Minibinder designs against a VapC9 PIN-like domain protein

The binder covered a mostly helical patch on the target, where leucine, valine, methionine and tyrosine side chains formed a nonpolar surface bordered by arginine and lysine. The target was a VapC9 PIN-like domain-containing protein from a Micrarchaeota archaeon, and the sequence used may be just one domain of it. The binder was a helical miniprotein of 70 residues. Nothing was tested at the bench, so all structures and effects on binding are computed predictions.

Target sequence: MKILVDTNILLALVEARVDIVALAQDVFPEAGFCVMRQTIEEIKAKRPTALMLIEGYLAKNKFSTIPGQGKADDLILQWASREGAAVATLDFALKKRLKKAGVQVISVKNNKLIL

Starting binder sequence: MIEELKERITELVFGKDEEETEEERRRRKRRFDVAVEYHDRYGPEDGFGAPPERRARFLRRLLAELEAVQ

Folding the sequences together gives this model.
Amino acid sequence: MKILVDTNILLALVEARVDIVALAQDVFPEAGFCVMRQTIEEIKAKRPTALMLIEGYLAKNKFSTIPGQGKADDLILQWASREGAAVATLDFALKKRLKKAGVQVISVKNNKLIL
Amino acid sequence: MIEELKERITELVFGKDEEETEEERRRRKRRFDVAVEYHDRYGPEDGFGAPPERRARFLRRLLAELEAVQ
């Protein structure tokens, strides 16, 4: 199973101490993790002081970086639909689009996974 | 040299052994908190985008603080 992690989830690592990999591995022990290149660029633009820590987290947890051009939400939807991947997000609008497209959505509330 | 410092910091903050003890886990979590606070405090001036010499000093000091966590 592959889980594509969006910007808001990765920012929550630093801002709210939410460790998405640890939470997801409790439920999906064989899960692999992915991040869009555009997501990394958004973090760089929004929280440059956190970039080094987030990049270290991605490397330690062996995240695959998915290439792409364009808007991150569109790329996430297209790639996850094609690959049959789940998407971890806190964005309500993206969640609605993903569910409509039949993509599994993973969210977090009170430091717990919401499926 | 900067990349070497980043790798050492990453291992202290996110690295864990398969047989991590409870004490080791608590120390690792304390290191993460120290790292976040340090980046919030000094990152705007000395972190991403700063000249290489200043970035290296920023990272060396962070590494020293992380190594001192009990």
């Amino acid at each position: 199973m592959k889980i594509l992690v969006d910007t808001n989830i990765l920012l929550a690592l630093v801002e709210a101490r939410v460790d998405i990999v640890a939470l997801a591995q409790d439920v999906f022990p064989e899960a692999g993790f992915c991040v869009m290149r555009q997501t990394i660029e958004e973090i760089k633009a929004k929280r440059p002081t956190a970039l080094m820590l987030i990049e270290g987290y991605l490397a330690k947890n062996k995240f695959s970086t998915i290439p792409g051009q364009g808007k991150a939400d569109d790329l996430i939807l297209q790639w996850a639909s094609r690959e049959g991947a789940a998407v971890a997000t806190l964005d309500f609008a993206l969640k609605k689009r993903l569910k409509k497209a039949g993509v599994q959505v993973i969210s977090v509330k009170n430091n717990k996974l919401i499926l | 040299m900067i990349e070497e410092l980043k790798e050492r910091i990453t291992e202290l903050v996110f690295g864990k052994d398969e047989e991590e003890t409870e004490e080791e886990r608590r120390r690792r979590k304390r290191r993460f908190d120290v790292a976040v606070e340090y980046h919030d405090r000094y990152g705007p001036e000395d972190g991403f985008g700063a000249p290489p010499e200043r970035r290296a000093r920023f990272l060396r000091r962070l590494l020293a603080e992380l190594e001192a966590v009990q």

In the starting model, Phe14 on the binder's first helix lay against target Leu13, Leu53, Gly56, Tyr57 and Lys60. From the second helix, binder Phe32 and Val36 met target Val14, while binder Asp33 and Asp40 formed salt bridges with target Arg17 and Arg47, respectively. A script chose the mutations, all of them in the binder. Each design was built on, and compared with, the working design, meaning the best one up to that point.

Design 1. K29E left predicted affinity about the same. Position 29, on the binder's second helix, had no lasting contact with the target as either lysine or glutamate, which probably explains why reversing its charge mattered so little. Elsewhere, target Lys60 changed salt-bridge partners from binder Glu11 to binder Asp17. The starting sequence remained the working design.

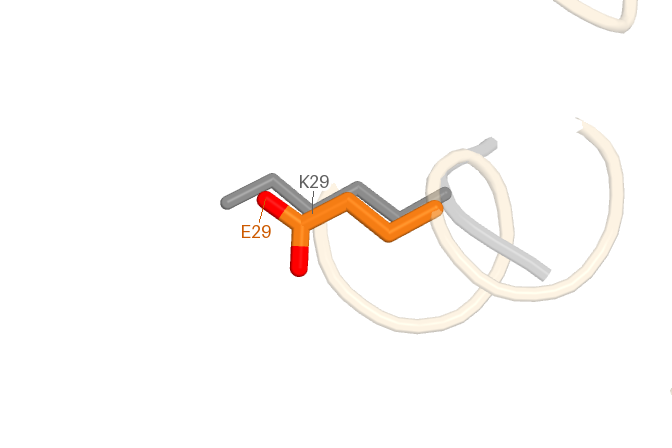
K29E, with no target residue near enough to draw; close-ups show the old side chain in gray, the new one in orange and target residues in blue. The close-ups each come from a single predicted structure, whose polar contacts are dashed; the text goes by what most predictions agree on, which may be fewer bonds.

Design 2. D33K + L59V was expected neither to help nor to hurt, and was not kept. On the second helix, binder Asp33 had been paired with target Arg17. Lysine still rested against that arginine, but put two positive charges close together. Position 59, on the third helix, only grazed target Met52 as either leucine or valine. Binder Ile9 gained contact with Met52, binder Phe14 lost target Leu53 and Lys60, and Lys60 again switched from binder Glu11 to Asp17. The salt bridge to Arg17 thus seemed dispensable here, although the second mutation could have masked a cost.

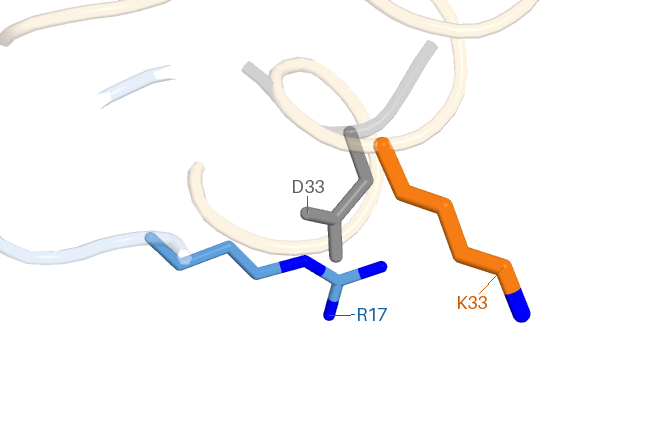
D33K beside target Arg17.

Design 3. F14L lowered predicted affinity. The ring of binder Phe14 had spanned target Leu13, Leu53, Gly56, Tyr57 and Lys60, whereas leucine reached only Tyr57 and Lys60. The salt bridge from binder Glu11 to Lys60 also disappeared. Glycine has no side chain and leaves room on a helix surface for a broad ring, so the likely problem was that leucine, though still hydrophobic, was too small to cover this spot. Phe14 stayed.

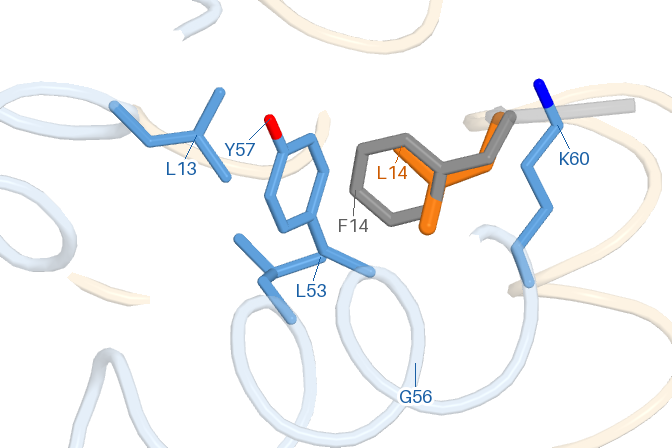
F14L with target Leu13, Leu53, Gly56, Tyr57 and Lys60.

Design 4. A35M + F48H was expected to hurt badly. Binder Ala35 had sat against target Leu53, and binder Phe48 against target Lys44, Pro48 and Leu51. The mutant could not be placed on the target with any confidence, so there were no new contacts to interpret. Methionine may have crowded a space suited to alanine, or the more polar histidine may have been a poor substitute for a phenyl ring. Neither mutation was tried alone, and both were dropped.

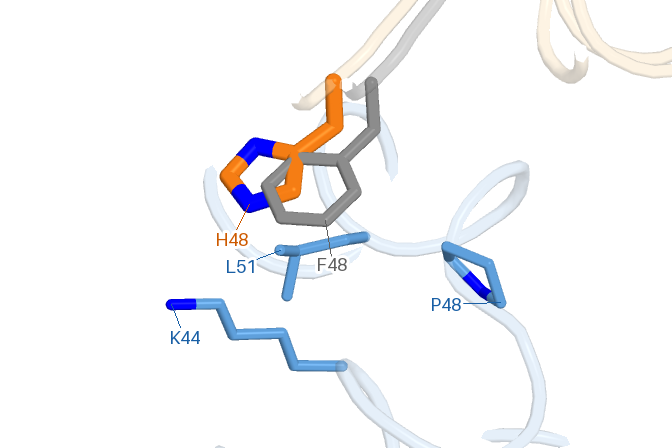
F48H with target Lys44, Pro48 and Leu51.

Design 5. With D33M, predicted affinity fell. Methionine lay against target Arg17 but could not form the salt bridge that aspartate had made. Lost charge pairing was an incomplete explanation, because lysine had been tolerated here alongside L59V. One reading that fitted both results was that this position at the edge of the patch preferred a charged, well-hydrated side chain to a greasy one. The working design kept Asp33.

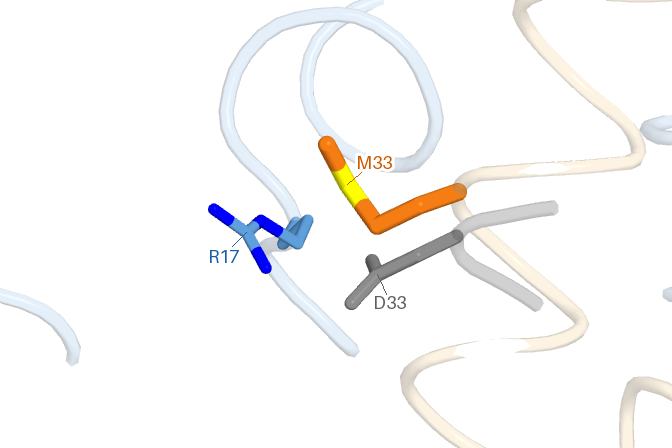
D33M next to target Arg17.

Design 6. D40E gave a higher predicted affinity and became the working design. Binder Asp40, on the second helix, had formed a salt bridge with target Arg47, yet the longer glutamate held no consistent contact in this model. Target Lys60 moved from binder Glu11 to Asp17, an exchange already seen in designs that brought no benefit. The contacts therefore did not explain the gain. Glutamate generally suits a helix better than aspartate, but that was only a possible contribution.

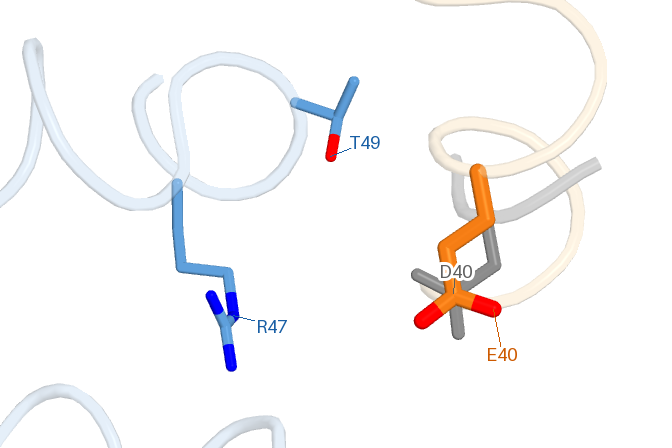
D40E with target Arg47 and Thr49.

Design 7. T10I was expected to help, and it was carried forward together with Glu40. Position 10, on the binder's first helix, lay against target Gly56 both before and after the mutation. Isoleucine is branched like threonine, but is larger and has no hydroxyl group. With no new partner to account for the gain, the likeliest reason was that a wholly nonpolar side chain made a better cover for the surface around the glycine.

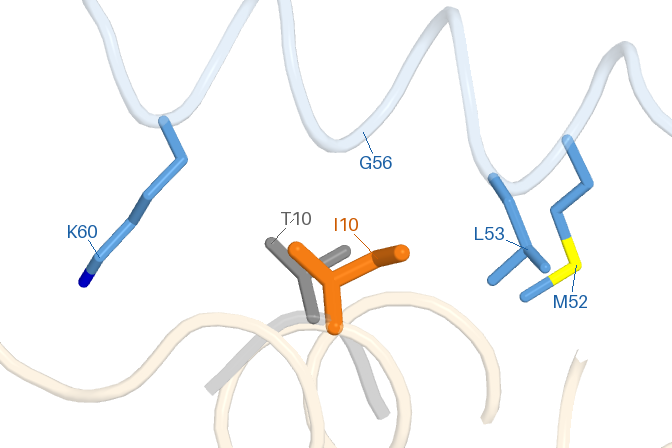
T10I with target Met52, Leu53, Gly56 and Lys60.

Design 8. Predicted affinity dropped sharply with G43S. Binder Gly43, on the second helix, had only brushed target Thr49. Serine pressed against that threonine and formed a hydrogen bond with it, but binder Pro44 lost its own contact with Thr49, and binder Ile9 came away from target Met52. Even a small side chain may have disturbed the close approach of the two proteins, or a backbone shape that depended on glycine. The added hydrogen bond did not make up the loss, and Gly43 was retained.

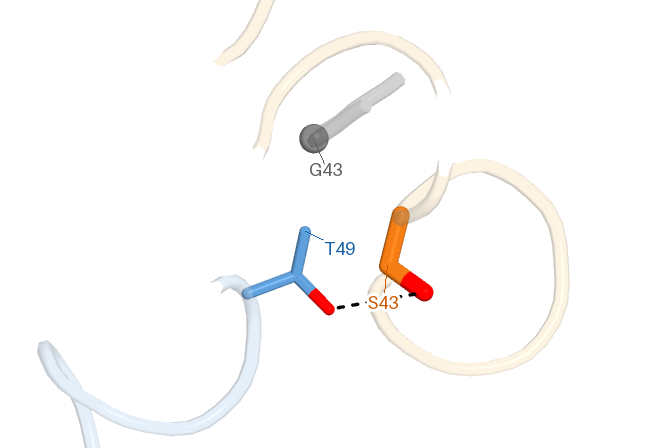
G43S beside target Thr49.

Design 9. R60E made no appreciable difference to predicted affinity. Binder position 60, on the third helix, did not engage the target steadily as arginine or as glutamate. As with K29E, a charge reversal away from the interface appeared to be tolerated without offering anything. The working design was unchanged.

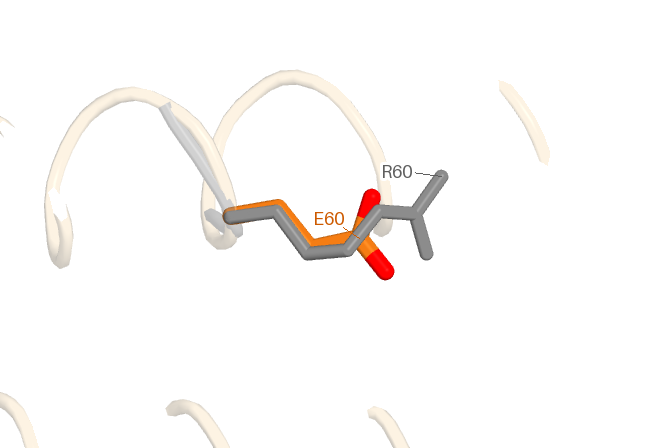
R60E, with no target residue within drawing range.

Design 10. K6I + K29E was expected to hurt. On the binder's first helix, isoleucine touched target Met52 just as Lys6 had. Glu29 now formed a salt bridge with target Arg17, and binder Glu11 regained its bridge to target Lys60. However, binder Ile9 and Leu59 both lost Met52, and binder Val36 lost Arg17, so lost packing may have outweighed the new charge pairs. The earlier neutral result for K29E cast suspicion on Ile6, but it came from a different background and did not settle the matter. Neither mutation was kept.

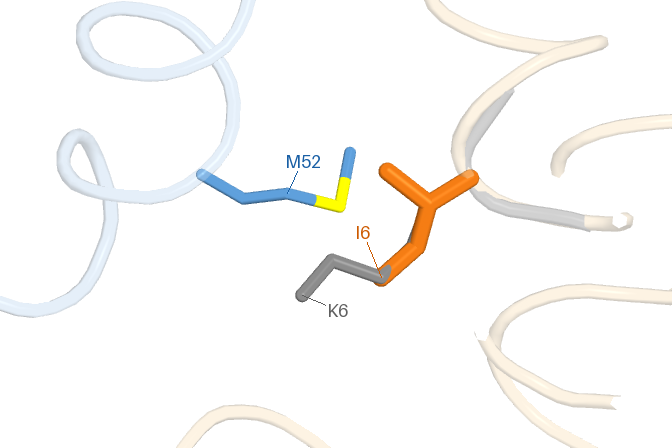
K6I against target Met52.

Design 11. E3H + H39L raised predicted affinity, and both mutations entered the working design. Position 3, on the first helix, had no persistent target contact before or after. On the second helix, binder His39 had lain against target Thr49 and Leu53, and leucine instead met Met52 and Leu53. Binder Phe32 also gained Leu53 and binder Phe48 gained Thr49, while Val36 lost target Arg17 and Phe48 lost target Lys44. An aliphatic side chain against methionine and leucine was a plausible source of the gain, although no design separated the two mutations.

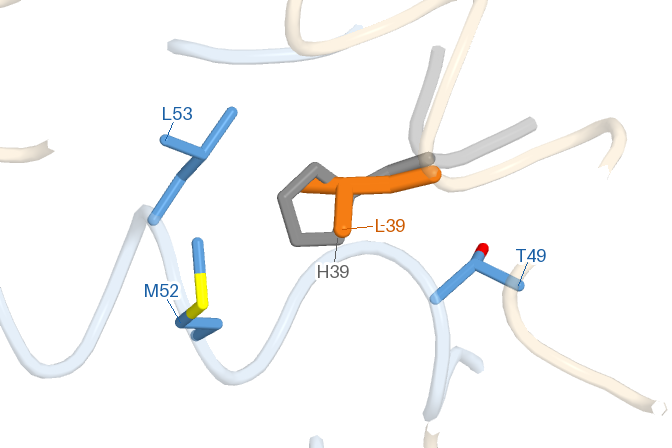
H39L with target Thr49, Met52 and Leu53.

Design 12. For F32Y, predicted affinity was much lower. Binder Phe32 had nestled against target Leu13, Val14, Arg17 and Leu53. Tyrosine formed hydrogen bonds to the backbone of Leu13 and Val14 and still lay against Leu13 and Arg17, but no longer packed against Val14 or Leu53. Binder Ala35 lost Leu53 as well. Accommodating the hydroxyl probably shifted the ring out of its nonpolar seat, trading snug packing for polar contacts of less value. The mutation was discarded.

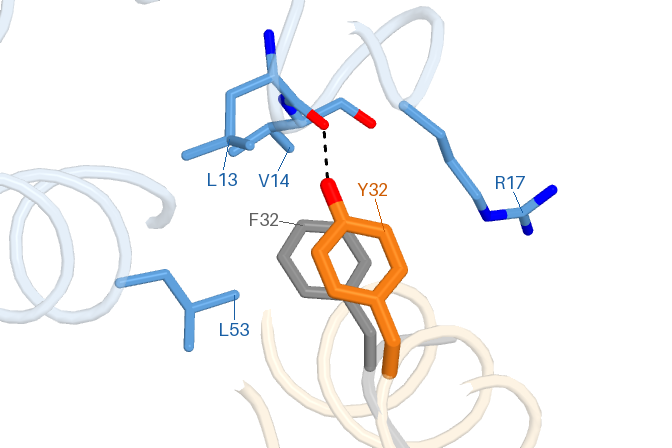
F32Y with target Leu13, Val14, Arg17 and Leu53.

Design 13. E24Q was expected to have essentially no effect. Neither the glutamate nor its uncharged counterpart, on the binder's second helix, kept up any contact with the target, so there was apparently no interaction to lose or improve. The working design retained Glu24.

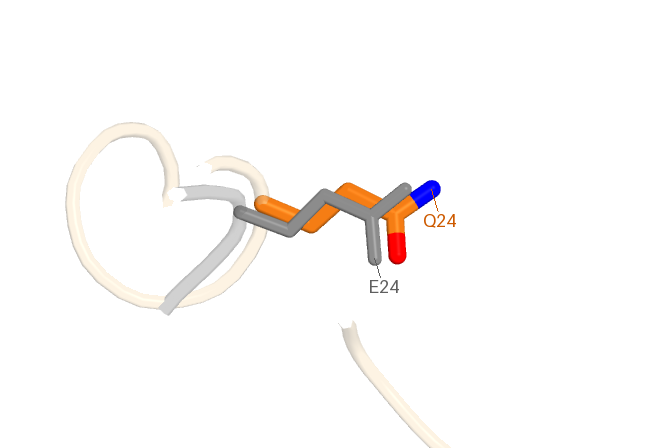
E24Q, with no target residue close enough to appear.

Design 14. After E40D, which restored the starting residue, predicted affinity was roughly unchanged. In the working design, binder Glu40 had by now formed a salt bridge with target Arg47. Aspartate kept that bridge and added a hydrogen bond to target Thr49, while binder Phe32 lost contact with target Leu53. Either acid seemed to serve in this background, so the earlier advantage of glutamate may have depended on the surrounding sequence. Glu40 remained in place.

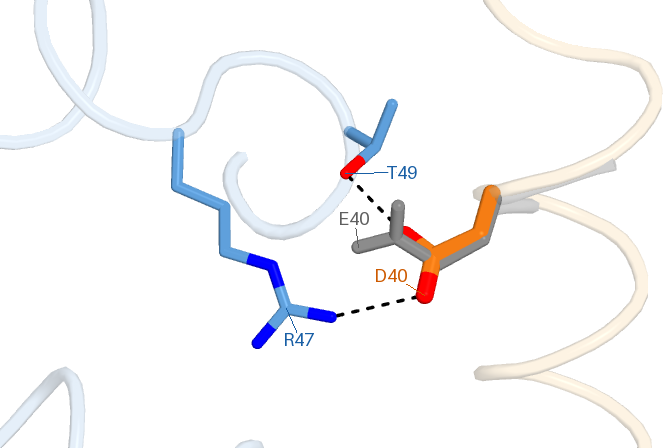
E40D with target Arg47 and Thr49.

Design 15. F32Y + L59W was expected to hurt severely. Binder Phe32 had been seated against target Leu13, Val14, Arg17 and Leu53, and binder Leu59 against target Met52, but the mutant yielded no reliable binding arrangement. F32Y alone had already caused a large predicted loss on the same working design. Tryptophan evidently did not rescue it, and whether its bulk added a clash of its own was unclear. Both mutations were set aside.

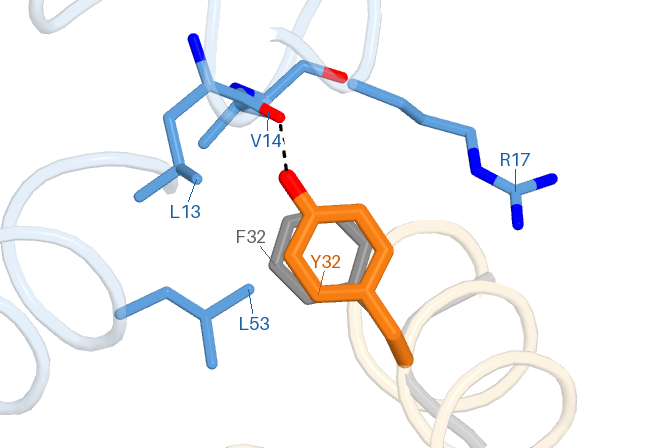
F32Y, from the pair with L59W, shown with target Leu13, Val14, Arg17 and Leu53.

Design 16. D33W brought a large fall in predicted affinity and was not adopted. Tryptophan lay against target Arg17 in place of the aspartate's salt bridge, and neighboring binder Phe32 lost target Leu53. Aromatic rings can stack favorably on arginine, but here the bulky ring may have unsettled the adjacent packing. Together with the methionine and lysine variants, this suggested that position 33 favored a charged side chain over a hydrophobic one.

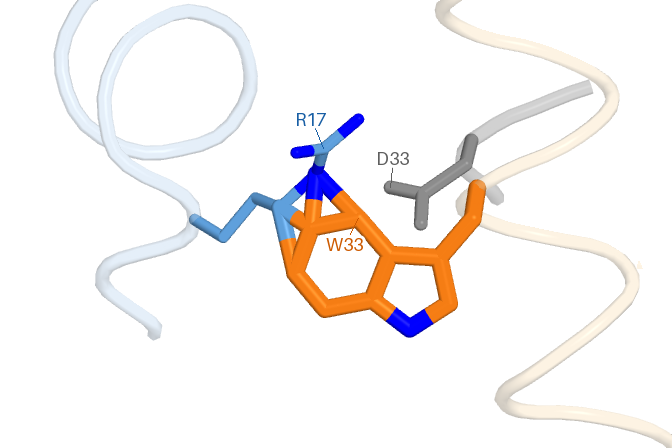
D33W against target Arg17.

The best design overall was design 11, which carried E3H + T10I + H39L + D40E relative to the start. Its predicted affinity was far higher than that of the starting binder, and its interface was modelled with confidence.

Final binder sequence: MIHELKERIIELVFGKDEEETEEERRRRKRRFDVAVEYLERYGPEDGFGAPPERRARFLRRLLAELEAVQ

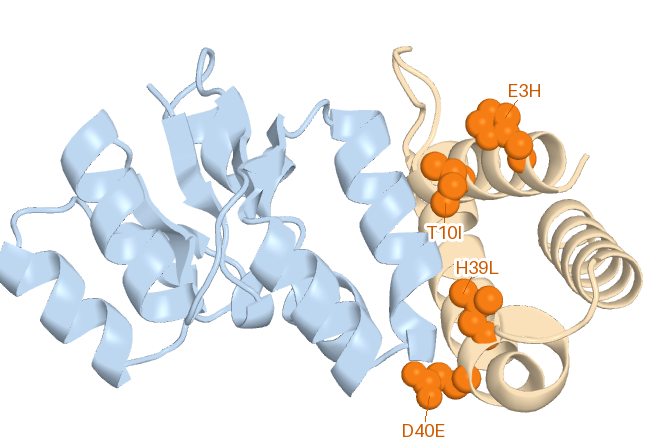
The final complex, with the target in pale blue, the binder in pale orange and the side chains that differ from the start as orange spheres.

Overall, the predictions favored close nonpolar packing around target Leu13, Val14, Met52, Leu53 and Gly56. Binder Phe14 and Phe32 carried the center of the interface, and each did best as phenylalanine: leucine at 14 and tyrosine at 32 both lowered predicted affinity. Beside them, the models preferred isoleucine at 10, against target Leu53 and Gly56, and probably leucine at 39, against Met52 and Leu53. Glycine was favored at 43, next to target Thr49. Binder Lys6, Ala35, Val36, Pro44, Phe48 and Leu59 completed the packing, though none was tested alone.

Around the rim, the final model paired binder Asp17 with target Lys60, Asp33 with Arg17, and Glu40 with Arg47, and the backbone of binder Gly15 also formed a hydrogen bond to Lys60. Either acid appeared adequate at 40, while charge changes at 24, 29 and 60 made little difference on their own. The predictions argued against hydrophobic side chains at 33, against combining A35M + F48H or K6I + K29E, and against adding hydroxyl groups at 32 or 43, where new hydrogen bonds came at the expense of packing.